Sequence changes in a helical minibinder for a Flavobacterium T9SS type A sorting domain-containing protein

Target sequence: MWARNAIPRYRVRMNNINKEELITNPTSFSLYPNPAVTAVTLSYSLELEGATLEIYDLTGRNITKKALSSADKEVTLSIDSYPAGMYMLVVKQADAMLWQHKLIIK

Starting binder sequence: SSSSSSIEDIMEGFMDEFQRRLTAYLKRKAENSGSEESESEEDEEIEEKFFREMRKLYRRFLKALKS

Predicted structure:
Amino acid sequence: MWARNAIPRYRVRMNNINKEELITNPTSFSLYPNPAVTAVTLSYSLELEGATLEIYDLTGRNITKKALSSADKEVTLSIDSYPAGMYMLVVKQADAMLWQHKLIIK
Amino acid sequence: SSSSSSIEDIMEGFMDEFQRRLTAYLKRKAENSGSEESESEEDEEIEEKFFREMRKLYRRFLKALKS
């Protein structure tokens, strides 16, 4: 009979039990080049589908929305047609905000 | 005189406030989407308020750059 309340706290060998913490923090993002001229690349690591990349201009308008695949590790956007200036890049998933970063376009 | 009003300080302050307001707007939109009836009158009011506040912020930013 297995009593679910009997968890002995042995000396923690910590084989690999930290996996559940990794689920809360497996995502990473980097954006380059910044400043950007003709294209910008977001390098990322996602575990789930449903993430989107969005770029906002200084008036708050969403000018770019692109789905991110968890099977990929980066996405490159052409910004050749965007006016030079400052923008805010946002990554969202399931309506949760994962990441924000300033983007400078020259 | 106060050199703390340099262009770099003005831009940093604007971007910090912009990021704060954008974050709050996106969070509020996400909460309303969870209420099932997205694109309601409440969503329109939240969006209108956001754009009004962003226009005010942008205008202050331009004014600061002039001085």
């Amino acid at each position: 009979m297995w009593a679910r309340n009997a968890i002995p706290r042995y000396r923690v060998r910590m084989n690999n039990i930290n996996k559940e913490e990794l689920i809360t923090n497996p995502t990473s993002f980097s954006l380059y080049p910044n400043p950007a001229v003709t294209a910008v690349t977001l390098s990322y690591s996602l575990e789930l589908e449903g993430a989107t990349l969005e770029i906002y201009d200084l008036t708050g308008r969403n000018i770019t929305k692109k789905a991110l695949s968890s099977a990929d590790k980066e996405v490159t956007l052409s910004i050749d047609s965007y006016p030079a200036g400052m923008y805010m890049l946002v990554v969202k998933q399931a309506d949760a905000m994962l990441w924000q970063h300033k983007l400078i376009i020259k | 005189s106060s050199s703390s009003s340099s262009i770099e300080d003005i831009m940093e302050g604007f971007m910090d406030e912009f990021q704060r307001r954008l974050t709050a707007y996106l969070k509020r939109k996400a909460e309303n989407s969870g209420s099932e009836e997205s694109e309601s009158e409440e969503d329109e009011e939240i969006e209108e308020k956001f754009f009004r506040e962003m226009r005010k912020l942008y205008r202050r930013f331009l004014k600061a750059l002039k001085s």

The target site comprised strand residues Y56, D57, G85 to M88, V90, K92, M97, Q100 and K102, and loop residues L58 to R61 and D95. The binder, 67 residues in two helices, began without a reliable pose. All structures and mutation effects were computed by prediction, not measured. Mutated positions belong to the binder, and each mutant was compared with the parent sequence, the best so far.

Mutant 1. Changing F to G at position 14 and A to Q at position 30, both in helix 1, was predicted to diminish binding. Neither mutant nor parent docked reliably, so contacts offered no explanation. Glycine may have destabilized the helix.

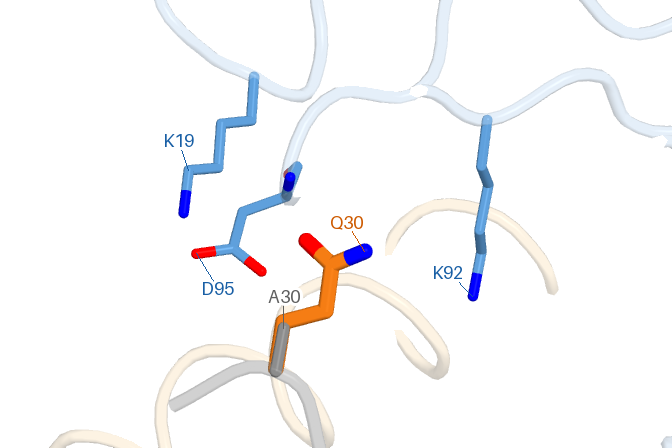
A to Q at position 30 near target K19, K92 and D95, with the old side chain gray, the new one orange and target residues blue. Each close-up shows one of several predicted models, with close polar atoms joined by dashes; the text follows the consensus of the predictions, so the two can differ.

Mutant 2. F to V at positions 14 and 18 (helix 1), with M to F at position 54 and F to L at position 61 (helix 2), diminished predicted binding. The pose remained uncertain. Three aromatic rings were removed and one added, possibly costing nonpolar surface.

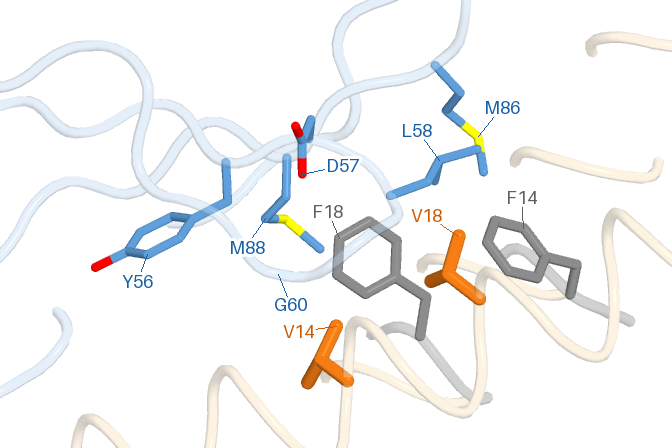
F to V at positions 14 and 18, with target Y56, L58, M86 and M88.

Mutant 3. L to M at position 22 (helix 1) and Y to Q at position 58 (helix 2) were predicted to diminish binding. With no dependable pose, the cause was unclear.

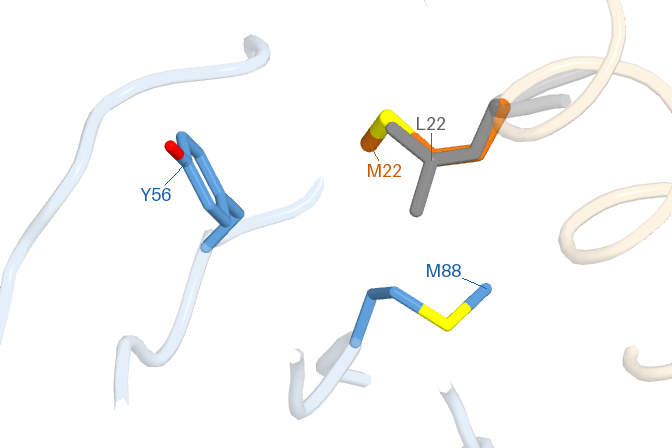
L to M at position 22, overlaid near target Y56 and M88.

Mutant 4. Y to K at position 58 and F to Y at position 61, both in helix 2, left predicted binding about the same. Adding a charge and a hydroxyl did not settle the pose.

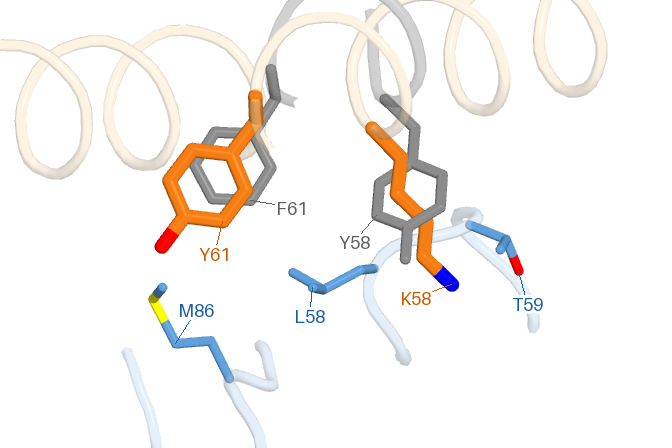
Y to K at position 58 and F to Y at position 61, with target L58, T59 and M86.

Mutant 5. Helix 1 received F to G at position 14, Q to L at position 19 and L to W at position 26, and helix 2 received F to T at position 51. Predicted binding diminished. Docking was still unresolved, although both mutants carrying G14 had now fared worse.

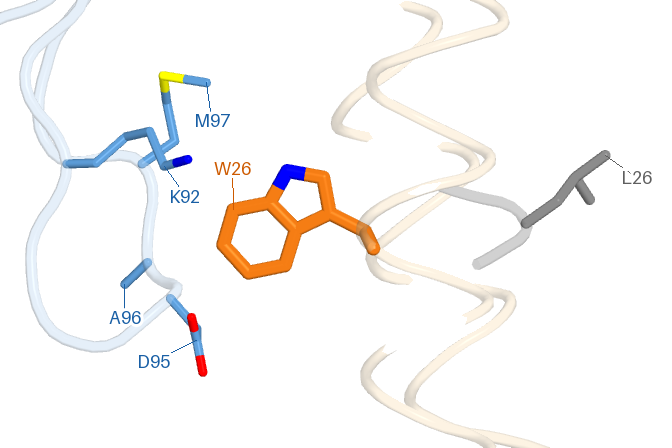
L to W at position 26, overlaid near target K92, D95, A96 and M97.

Mutant 6. L to K at position 26 (helix 1) and F to L at position 50 (helix 2) were expected to diminish binding. A charge had replaced a nonpolar side chain, but no trustworthy contacts showed whether that mattered.

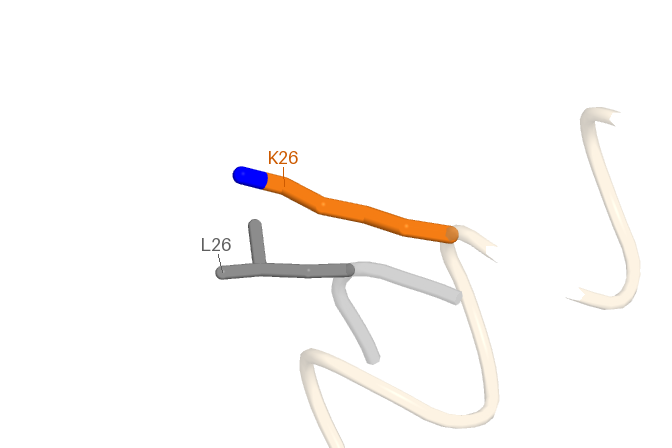
L to K at position 26, overlaid, with no target residue close enough to draw.

Mutant 7. With L to F at position 22 (helix 1) and F to Y at position 50 (helix 2), predicted binding diminished. Both side chains grew, but the uncertain pose left the result unexplained.

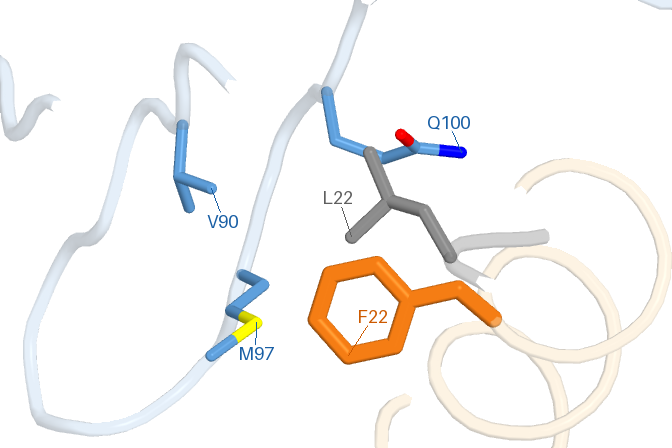
L to F at position 22, overlaid near target V90, M97 and Q100.

Mutant 8. L to F at position 26 (helix 1) and E to R at position 48 (helix 2) were predicted to boost binding greatly. A well-defined pose emerged, with F26 resting against target Y56, V90, K92 and M97. A phenyl ring suits such a patch of aromatic and aliphatic groups, including the lysine's hydrocarbon stem. R48 had no persistent target contact, making F26 the likelier contributor, though neither mutation was tested alone. This became the parent sequence.

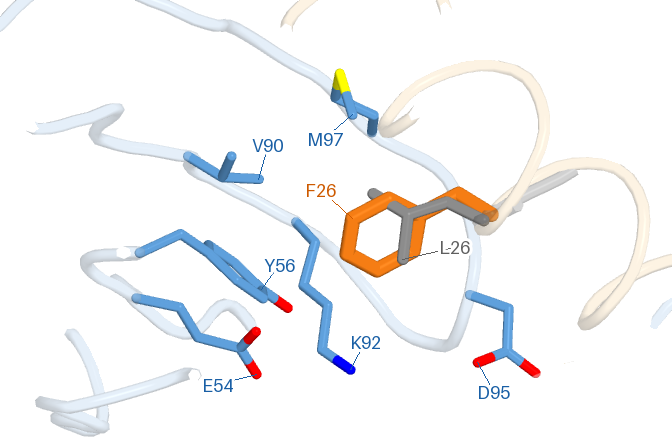
L to F at position 26, overlaid near target Y56, V90, K92 and M97.

Mutant 9. K to R at position 29 (helix 1), S to D at position 35 (loop), and F to L at position 50 with Y to D at position 58 (helix 2) sharply diminished predicted binding. The pose became unreliable. In the parent, K29 had touched target D95, F50 had covered G60, and Y58 had lain against L58 and T59, while S35 had no lasting contact. A carboxylate beside the target's leucine was one plausible cause.

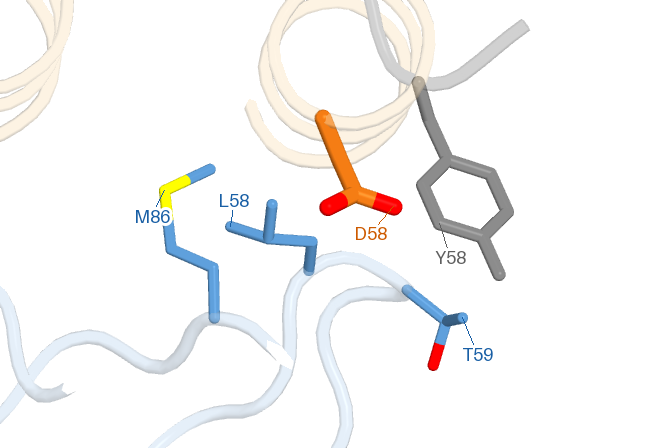
Y to D at position 58, with target L58, T59 and M86.

Mutant 10. M to A at position 15 and Q to A at position 19, both in helix 1, were predicted to diminish binding. M15 had reached target L58, M86, M88 and K102, whereas A15 reached only K102. A19 kept both the packing and the backbone hydrogen bond with target Q100. Binder F14 gained target M86, and binder Y58 lost T59. Reduced nonpolar coverage may have been costly in this parent.

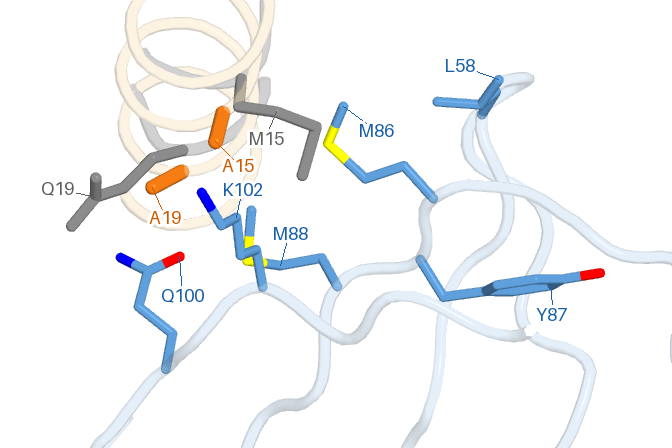
M to A at position 15 and Q to A at position 19, with target L58, M86, M88, Q100 and K102.

Mutant 11. M to W at position 15 and S to Q at position 33 (helix 1), S to Y at position 35 (loop) and M to H at position 54 (helix 2) were predicted to diminish binding severely. Docking was no longer dependable. Tryptophan may have crowded the space M15 had filled, and histidine was a more polar replacement for M54 against target T59 and G60. The mutant also gave up S33, which had hydrogen-bonded to target D95.

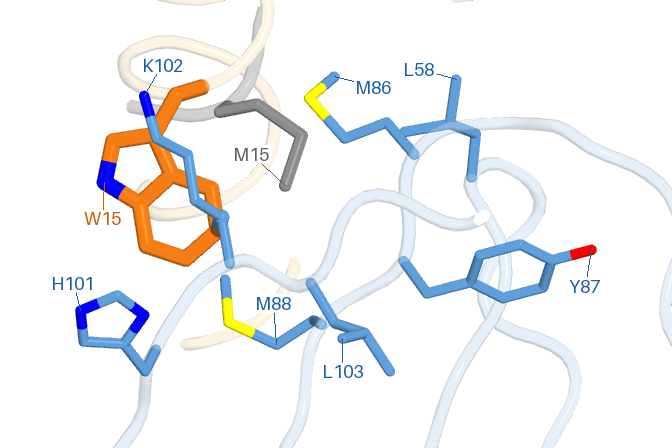
M to W at position 15, with target L58, M86, M88 and K102.

Mutant 12. F to I at position 14, Q to A at position 19 and T to A at position 23 (helix 1), plus F to Y at position 61 (helix 2), boosted predicted binding. I14 only grazed target L58, which F14 had pressed against. A19 retained just the backbone hydrogen bond to target Q100, while A23 lost threonine's hydrogen bond to Q100 and merely brushed it and M97. Y61 kept target L58 and added M86. Elsewhere, binder F18 exchanged target G60 for Y87, and binder M54 gained L58. Smaller side chains may have let the helices seat better, but no single mutation could be credited. All four entered the parent sequence.

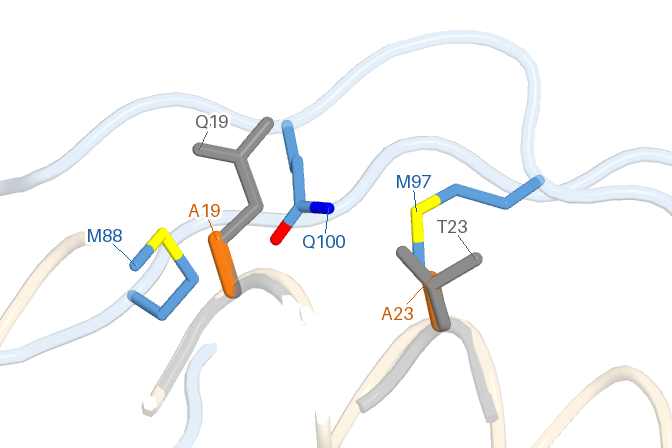
Q to A at position 19 and T to A at position 23, overlaid near target M88, M97 and Q100.

Mutant 13. A to V at position 30 (helix 1) and F to Y at position 51 (helix 2) left predicted binding essentially unchanged. V30 added target A96 to the existing D95 contact, and Y51 covered G60 as F51 had. Both positions seemed to tolerate modest growth, and the parent was retained.

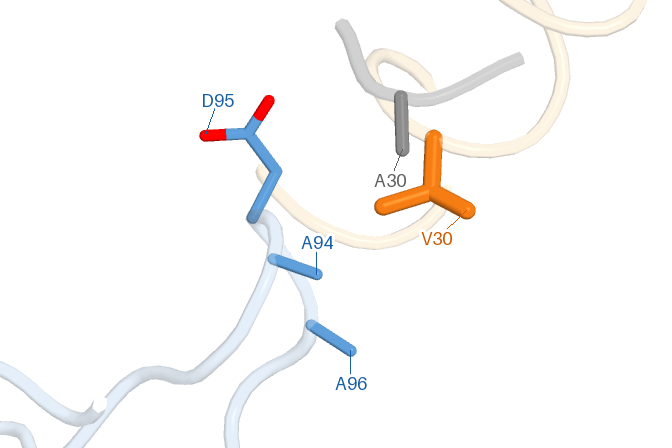
A to V at position 30, with target A94, D95 and A96.

Mutant 14. F to W at position 26 (helix 1) and F to N at position 50 (helix 2) greatly diminished predicted binding. No convincing pose remained. The indole may have been too large for the patch formed by target Y56, V90, K92 and M97, or asparagine too small and polar to cover G60.

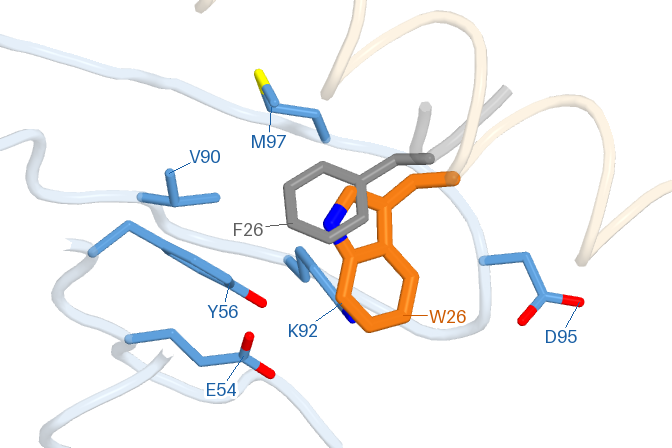
F to W at position 26, laid onto the parent pose near target Y56, V90, K92 and M97.

Mutant 15. After F to R at position 18 (helix 1) and Y to M at position 61 (helix 2), predicted binding diminished steeply. The pose again became uncertain. F18 had spanned target Y56, D57, L58, Y87 and M88, a largely nonpolar surface where burying a charge would probably be costly. Losing the Y61 ring from target L58 and M86 may also have contributed.

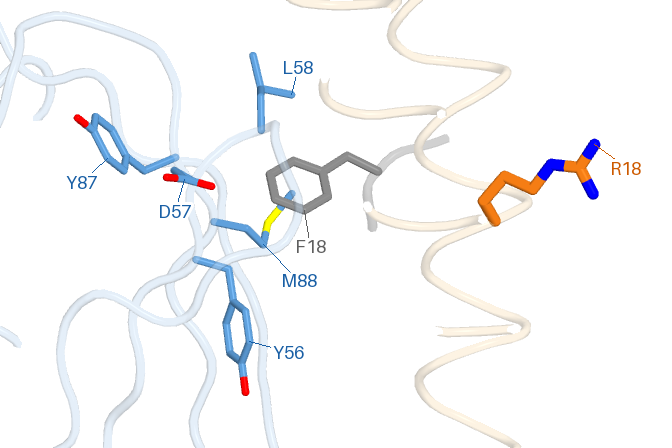
F to R at position 18, laid onto the parent pose near target Y56, D57, L58, Y87 and M88.

Mutant 16. S to P at position 2 (N-terminal loop) and M to A at position 15 (helix 1) were predicted to boost binding. Neither S2 nor P2 held a target contact. In this parent M15 touched only target M86 and K102, and A15 kept both. Binder I14 and F18 gained target M86, and A19 gained M88, suggesting that helix 1 sat closer. Unlike in mutant 10, alanine sacrificed no contacts, so its value may have depended on the surrounding sequence, although proline's contribution was not separated. Both mutations were carried forward.

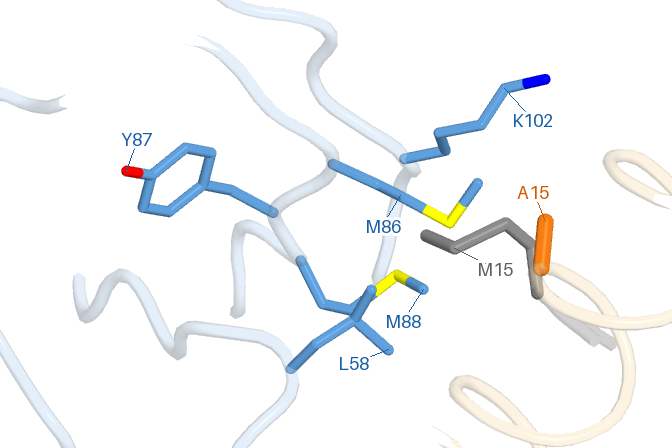
M to A at position 15, with target L58, M86, M88 and K102.

Mutant 17. M to L at position 11 (helix 1) and K to A at position 63 (helix 2) made little difference to predicted binding. L11 met target M86 more lightly than M11 had, and position 63 lacked a stable contact either way. The parent was kept.

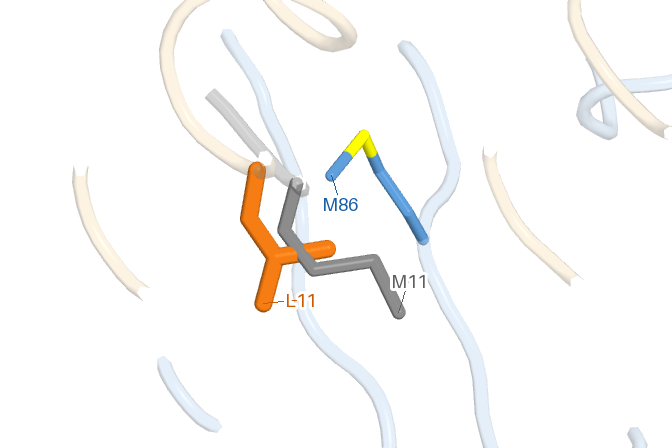
M to L at position 11, with target M86.

Mutant 16 was the best overall, with a confidently modelled interface and far stronger predicted binding than the start. It combined P2, I14, A15, A19, A23, F26, R48 and Y61.

Final binder sequence: SPSSSSIEDIMEGIADEFARRLAAYFKRKAENSGSEESESEEDEEIERKFFREMRKLYRRYLKALKS

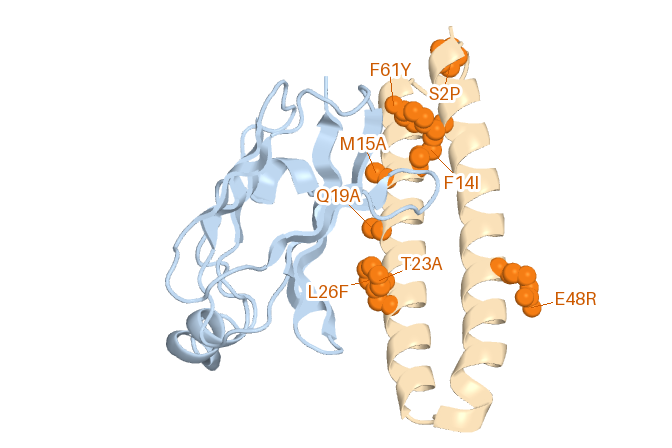
The final complex, with the target pale blue, the binder pale orange and side chains that differ from the start as orange spheres.

The predictions favored a largely nonpolar binding face. On helix 1, phenylalanine suited position 18, spanning target Y56 to L58 and M86 to M88, and position 26, against Y56, V90, K92 and M97. Between them, L22 lay on target Y56 and M88. Aliphatic M11 and I14 covered target M86, and alanines at 15, 19 and 23 were favored in the final combination, with position 19 bonding to target Q100 through a backbone hydrogen bond. On helix 2, the favored arrangement placed aromatic rings at 50 and 51 over target G60, with M54, L57, Y58 and Y61 around target L58.

The predictions argued against glycine at 14, tryptophan at 15 or 26, charge at 18 or 26, aspartate at 58, histidine at 54, and replacing L22 or F50. Each was tested only alongside other mutations, so these cautions remained inferences.